Designing a minibinder against a Perkinsus N-acetyltransferase domain

The surface our binder covers runs from a glutamate-rich loop and its flanking helices across several strands to a helical patch bearing cysteine and phenylalanine. It belongs to an N-acetyltransferase domain-containing protein from Perkinsus.

The target sequence: MRINEHTRLEGRVCILVPYTKEMVDTYNSWMSGSEELRTETESELLTLEEEYEMQASWREDEDKLTFIVLDRDVEPDPNLGTIAAGGGMCGDVNCFVSEVDDDDDKHPGRTIREGEISVMTAVASSRHKGIAREAVTMMEEYCKDKLHIDRFIAKIRLSNHASRDLFKSLGYEEVKIVKCFNEVHCIKSLI

The starting minibinder, 65 residues long: MSKEEENSKIRKAMIEKVQEYFRELRKENGDAGLTDSQRESMRRLVRRHFQNRRFSLEALKILEQ

The two are predicted to dock like this:
């Protein structure tokens, strides 16, 4: 999605910035450098060329909003330009937007704008500092304002207790287990 | 494990999960099969779990046949 291409969201511990082509080398280095990270995200091992193609596809996908997360304690990379000033890349936060039918019988025929939130902290030293929590909070506020999201959903592996605890602390409720995906669905309704 | 072996394992596991999901949806619908709304939801599910666009399109061709 291109809506955020000039947006910079400043938090106390992190900064959210657009995912640009200049960031692809670093993103690929995270993914290619960690089998554990690929397993946790169910991601393929991509060549650098394939990673550039994927970044371009995410930018053109009108249903997917991506921010890169900067850790304020990490040295900024001057090659990323002034939009990426104030911190170093440590992960991403995404919102995948869909129109879904409301399962609630109160409003038959009503559709819901649902935002699926995901967050990844790729840099180990950036974990356990409140960065993921702040990044999700800022993403939620942005998506509520700009995308008119009615409800957020997080789809979390059953074994990922850290992520389940994080989203619970953000006001999400675990409402459904999908066994075939080994996932729990966690919902935060705004309406 | 080689790059090709790792990626093949990931792709196979994701296809199997989606096949199981479709099987469960068909059970819920009985003889009616999948609705158009459920087919659209399925395409979105595949796109969310298959970040590789080429693989996502190939998986949809297999799963919709």
């Amino acid at each position: 999605m291109r809506i955020n291409e000039h947006t910079r969201l400043e938090g106390r511990v992190c900064i959210l910035v657009p995912y640009t082509k200049e960031m692809v080398d670093t993103y690929n280095s995270w993914m290619s450098g960690s089998e554990e990270l690929r397993t946790e995200t169910e991601s393929e091992l991509l060549t650098l060329e394939e990673e550039y193609e994927m970044q371009a596809s995410w930018r053109e996908d009108e249903d997917k909003l991506t921010f890169i997360v900067l850790d304020r304690d990490v040295e900024p990379d001057p090659n990323l330009g002034t939009i990426a000033a104030g911190g170093g890349m440590c992960g991403d936060v995404n919102c995948f937007v869909s129109e879904v039918d409301d399962d609630d019988d109160k409003h038959p025929g009503r559709t819901i704008r649902e935002g699926e939130i995901s967050v990844m902290t790729a840099v180990a030293s950036s974990r356990h500092k409140g960065i993921a929590r702040e990044a999700v909070t800022m993403m939620e506020e942005y998506c509520k304002d700009k995308l008119h999201i009615d409800r957020f959903i997080a789809k979390i592996r059953l074994s990922n207790h850290a992520s389940r605890d994080l989203f619970k602390s953000l006001g999400y409720e675990e409402v459904k287990i999908v066994k075939c995906f080994n996932e729990v669905h966690c919902i935060k309704s705004l309406i | 494990m080689s790059k090709e072996e790792e990626n093949s394992k990931i792709r196979k596991a994701m296809i199997e999960k989606v096949q199981e999901y479709f099987r469960e949806l068909r059970k819920e619908n009985g003889d009616a099969g999948l609705t158009d709304s459920q087919r659209e939801s399925m395409r979105r599910l595949v796109r969310r779990h298959f970040q590789n666009r080429r693989f996502s399109l190939e998986a949809l061709k297999i799963l919709e046949q």

Every structure and binding effect here, however plausible, is computed rather than measured. Each design makes its edits to the best binder so far, the incumbent.

Suppose I claim that Glu20Ala with Asn52Leu makes a better binder. Do you agree? You shouldn't: predicted binding is about equal, so the starting design stays. Ala20 loosens the contact with target Cys180, and the pose shifts. Binder loop position 52 only grazes the target with either side chain.

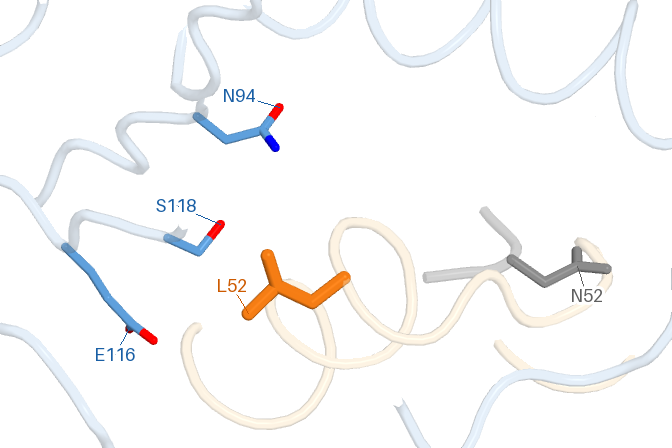
Asn52Leu near target Asn94, Glu116 and Ser118, with the old side chain gray, the new orange and target residues blue. In every panel, a dashed line is a polar contact in that particular model; the text counts only contacts that most of the models share.

Will Ile10Arg with Gln51Ser bind worse? No, it is predicted to bind better, and becomes the incumbent. In the binder's first helix, Ile10 rested against target Glu44; Arg10 hydrogen-bonds to target Thr39 and the Ser43 backbone, which may outweigh lying against positively charged Arg38. Ser51 gives up packing against target Trp58. Neither edit can claim sole credit.

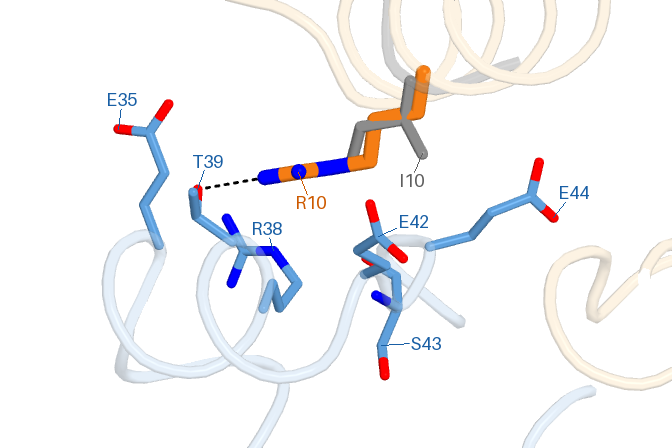
Ile10Arg among target Arg38, Thr39, Ser43 and Glu44.

Does Lys3Glu with Glu6Ile enhance affinity, reduce it or leave it alone? It reduces predicted affinity. Two salt bridges disappear, from Lys3 to target Glu50 and from Glu6 to target Arg38. Glu3 retains only target Leu45 and Ile6 finds no steady partner, suggesting that complementary charges secure this end of the helix.

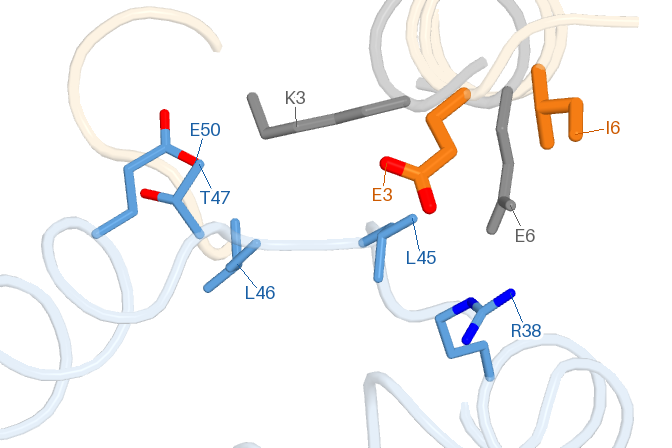
Lys3Glu and Glu6Ile with target Arg38, Leu45 and Glu50.

Glu20Lys with Arg48Gln beats the incumbent: agree or disagree? Disagree; the prediction is about equal, and neither edit is kept. Lys20 still meets target Cys180. In the second helix, Gln48 stays against target Phe96 but forfeits the salt bridge to Glu116, a loss apparently tolerable in this pairing.

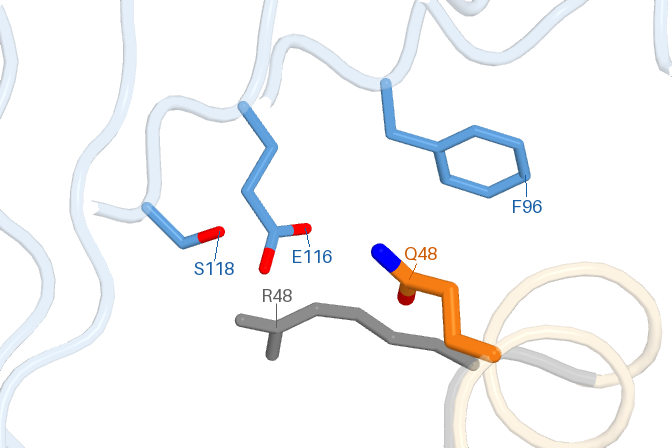
Arg48Gln beside target Phe96, Glu116 and Ser118.

Is Glu6Val with Arg10Lys going to weaken binding? Yes, the modelled binding is worse. Valine cannot form the salt bridge to target Arg38. Lys10 keeps the bond to the target's Ser43 backbone but misses Thr39, perhaps because one amino group cannot span partners as arginine's branched tip does.

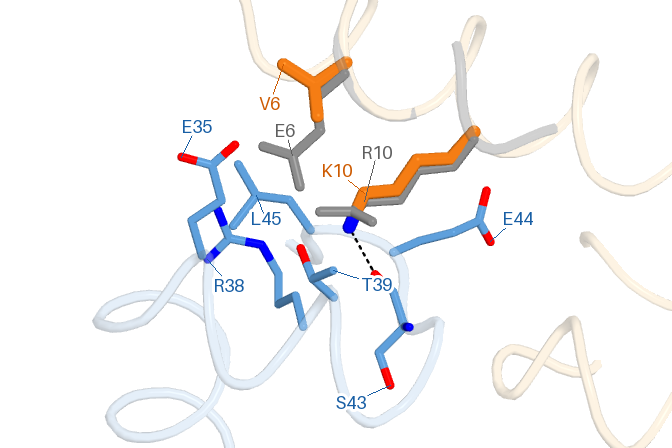
Arg10Lys and Glu6Val near target Arg38, Thr39 and Ser43.

How would you class Lys17Phe with Ser37Ala: enhancing, reducing or neutral? Affinity-reducing, by prediction. Phe17 keeps contact with target Phe181 but cannot replace lysine's salt bridge to Glu42, while Ala37 loses a faint touch on target Asp101. The binder also adopts a different pose, so the cause may not be local.

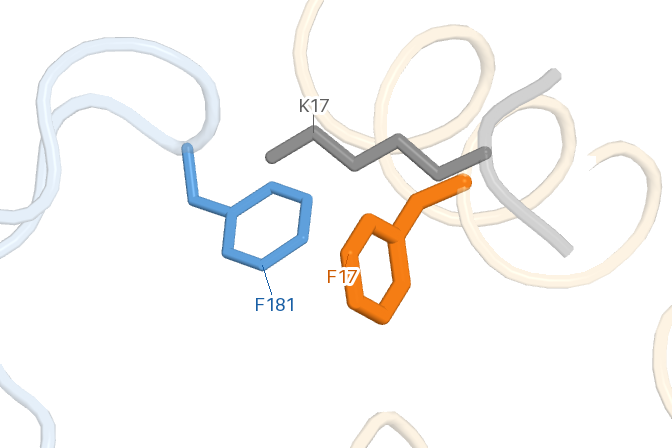
Lys17Phe beside target Phe181.

Would you accept that Val18Arg with Glu20Phe improves on the incumbent? The prediction disagrees: it binds worse. Val18 nestled against target Phe181, whereas Arg18 has no lasting contact; Phe20 still meets target Cys180. The pose shifts and binder Leu45 also leaves Phe181, so disrupted hydrophobic packing is a plausible cause.

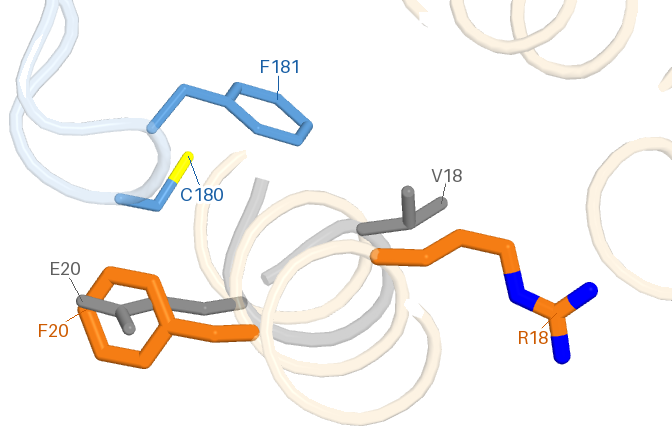
Glu20Phe and Val18Arg with target Cys180 and Phe181.

Should we expect worse binding from Arg44Lys with Ser56Thr? No, it is computed to be better, and both edits carry forward. Lys44 preserves the salt bridge to target Asp63 and trades packing against Ser98 for a hydrogen bond to the Val97 backbone. The shorter side chain may fit better, though position 56, without steady contact before or after, could contribute indirectly.

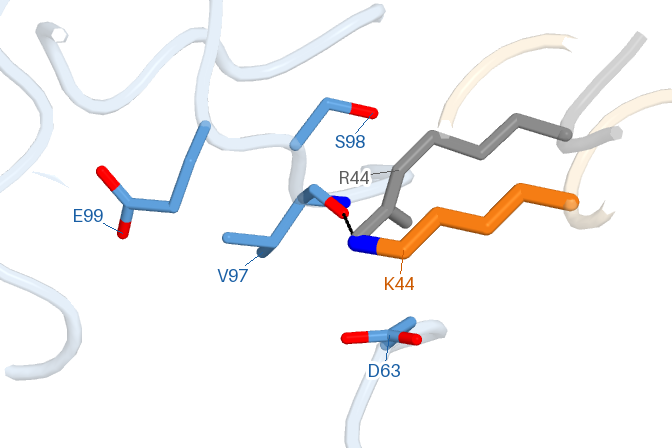
Arg44Lys among target Asp63, Val97 and Ser98.

Is Leu25Ile with Arg53Phe affinity-enhancing, reducing or neutral? Enhancing, in the model, making this the incumbent. Arg53 had no stable partner, but Phe53 lies against target Glu42 and Glu44, presumably using their hydrocarbon stems. Position 25 stays off the interface, although it might adjust the binder's own packing. Binder Val18 and His49 also regain target Phe181.

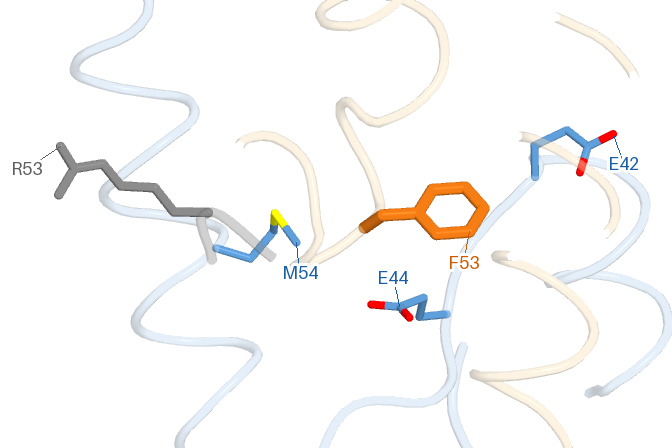
Arg53Phe with target Glu42, Glu44 and Met54.

Lys3Gln with Arg48Asn gives a better binder: true or false? False; it is predicted to be far worse. Both positions trade salt bridges for hydrogen bonds, Gln3 with target Glu50 and Asn48 with target Glu116. Neutral amides seem poor substitutes for these charges, and binder Asn52 also loses its bond to target Lys64.

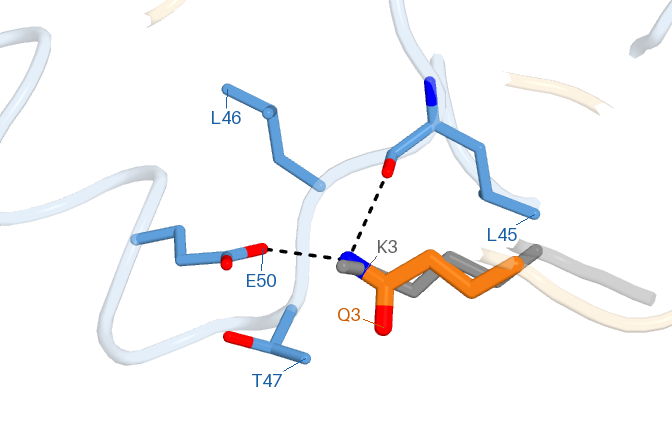
Lys3Gln near target Leu45 and Glu50.

Will His49Gln with Asn52Leu bind less well? Yes, predicted binding falls. Gln49 keeps histidine's contact with target Phe181. In this incumbent, however, Asn52 hydrogen-bonds to target Ser43, Lys64 and the backbones of Thr41 and Glu44. Leucine offers only packing, so the lost network is the likelier explanation.

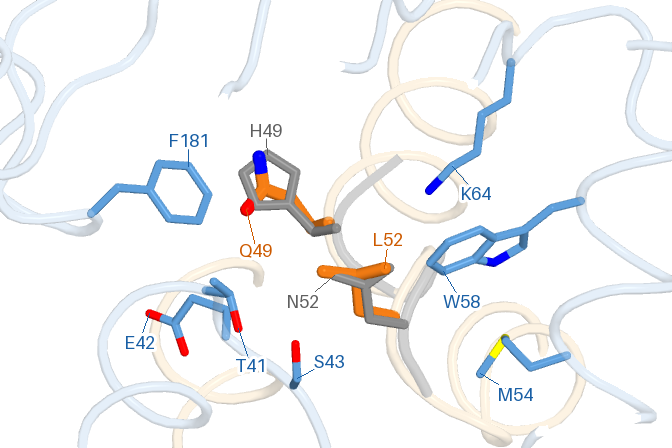
Asn52Leu and His49Gln with target Thr41, Ser43, Lys64 and Phe181.

On this incumbent, does Glu20Ala with Asn52Leu raise affinity, lower it or neither? It lowers computed affinity. Ala20 scarcely reaches target Cys180, Leu52 exchanges the hydrogen bonds for contact with target Glu50, and binder Phe53 loses its packing. The same edits were neutral at the start, probably because Asn52 then had little to lose.

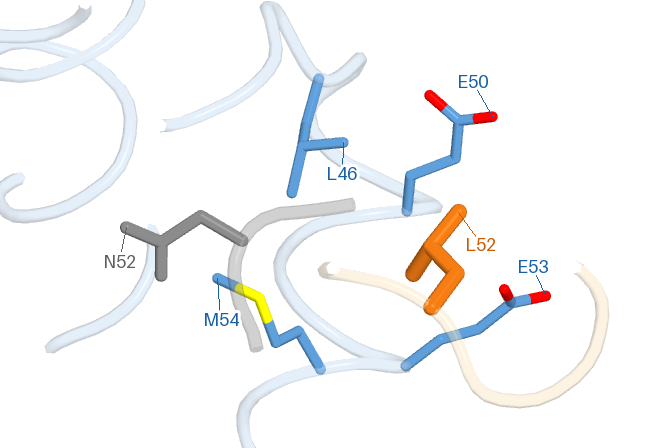
Asn52Leu near target Leu46, Glu50, Glu53 and Met54.

Do you agree that Asp36Pro with Arg48Asn outdoes the incumbent? The model does not: it binds far worse. Asn48 again reduces the salt bridge with target Glu116 to a hydrogen bond, and binder Asn52 again releases target Lys64. Position 36 has no steady contact either way, though proline could alter its helix.

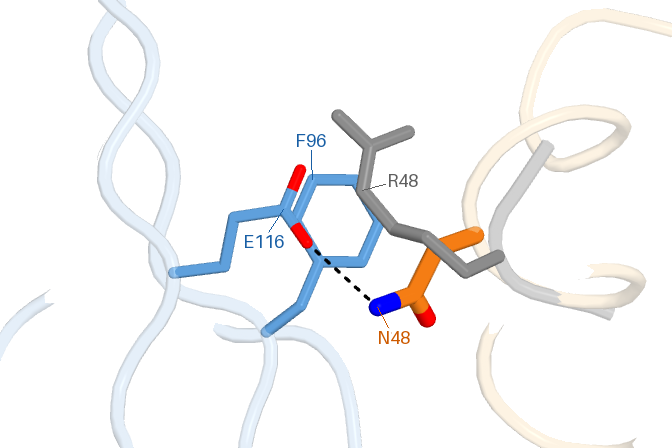
Arg48Asn beside target Phe96 and Glu116.

Is Arg10Phe with Tyr21Phe going to bind worse? Yes, far worse by prediction. Phe10 settles against target Glu42, Ser43 and Glu44 but cannot hydrogen-bond to Thr39. Phe21 retains tyrosine's contacts with target Val178, Cys180 and Phe181, which points suspicion toward position 10 without proving it.

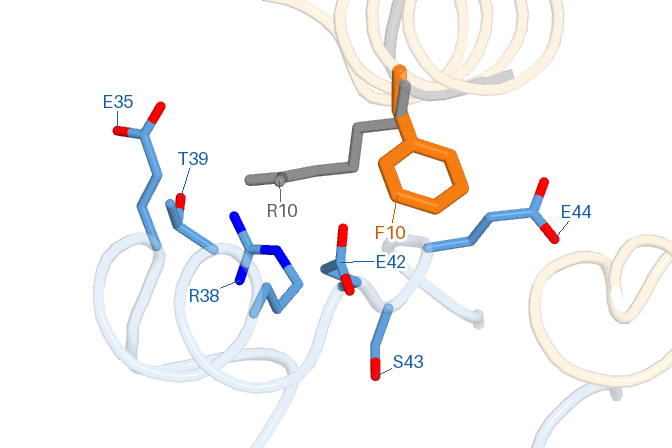
Arg10Phe among target Thr39, Glu42, Ser43 and Glu44.

Where does Met14Val with Arg54Val belong: enhancing, reducing or neutral? It sharply reduces predicted affinity. Met14 lay against target Glu42, while Arg54 formed salt bridges with target Glu50 and Glu53 and leaned on Leu46. Neither valine holds any contact, consistent with lost reach at both positions and lost charge at one.

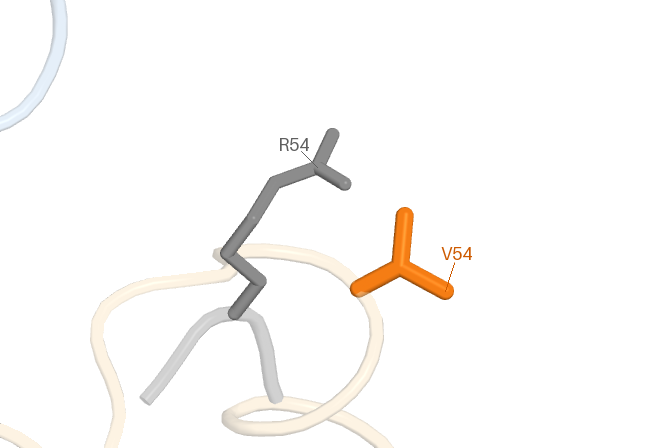
Arg54Val, with no target residue near enough to draw.

Say Arg48Gln with Phe53Leu binds better. Agree or disagree? Disagree; it is expected to bind worse. Gln48 swaps the salt bridge to target Glu116 for hydrogen bonds to Ser98 and Lys155. Leu53 touches target Ser43 and Glu44 but leaves Glu42. Since Gln48 was tolerated earlier, the missing ring may matter, although the incumbent has changed.

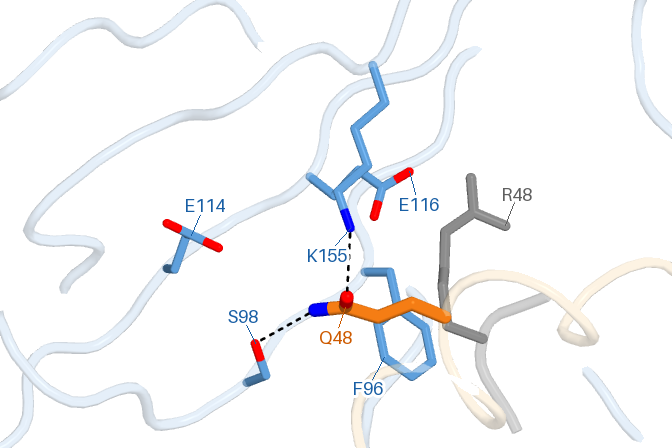
Arg48Gln with target Phe96, Ser98, Glu116 and Lys155.

Will Arg10Lys with Arg48Leu weaken binding? Yes, and the predicted loss is large. Lys10 again misses target Thr39 while remaining near the like charge of Arg38. Leu48 keeps packing against target Phe96 and Glu116 but has no salt bridge. Losing polar interactions in both helices plausibly explains the drop.

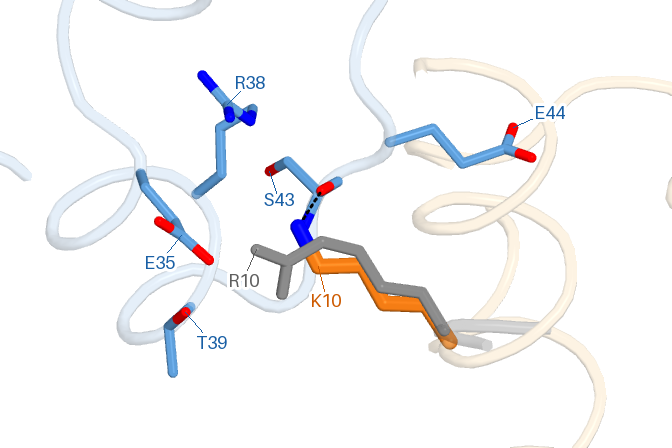
Arg10Lys near target Arg38, Thr39 and Ser43.

The best design overall carries Ile10Arg, Leu25Ile, Arg44Lys, Gln51Ser, Arg53Phe and Ser56Thr, and is predicted to bind far better than the start. Its modelled interface is confident, though Lys44 no longer makes a steady contact there.

Its sequence: MSKEEENSKRRKAMIEKVQEYFREIRKENGDAGLTDSQRESMRKLVRRHFSNFRFTLEALKILEQ

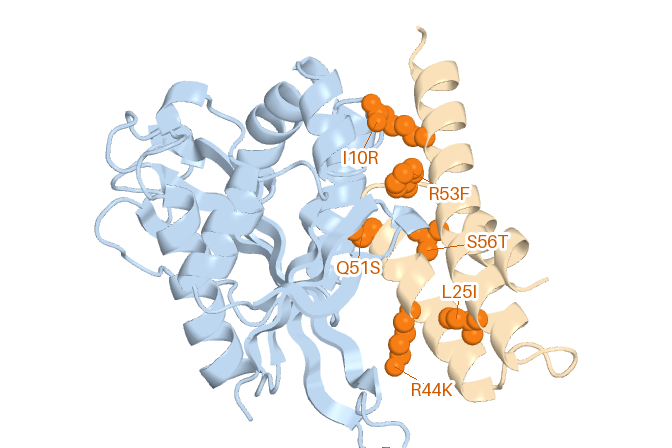
The final complex, target pale blue and binder pale orange, with side chains changed from the start as orange spheres.

What, then, does this target want? The predictions favor positive binder side chains facing its glutamates: Lys3 at Glu50, Arg11 at Glu44, Lys17 at Glu42, Arg48 at Glu116, and Arg54 at Glu50 and Glu53. Binder Glu6 supplies the opposite charge for target Arg38. They also favor arginine at position 10 to reach target Thr39, hydrophobic packing from Val18 and Tyr21 around target Phe181, and a binder loop combining small, polar Ser51 and Asn52 with aromatic Phe53.

Because the edits come in pairs, these individual roles remain inferences. Still, the predictions argue against stripping away complementary charges, replacing Arg10 with lysine or phenylalanine, putting arginine at position 18, placing asparagine or leucine at position 48, or exchanging Asn52 for leucine once its hydrogen bonds have formed.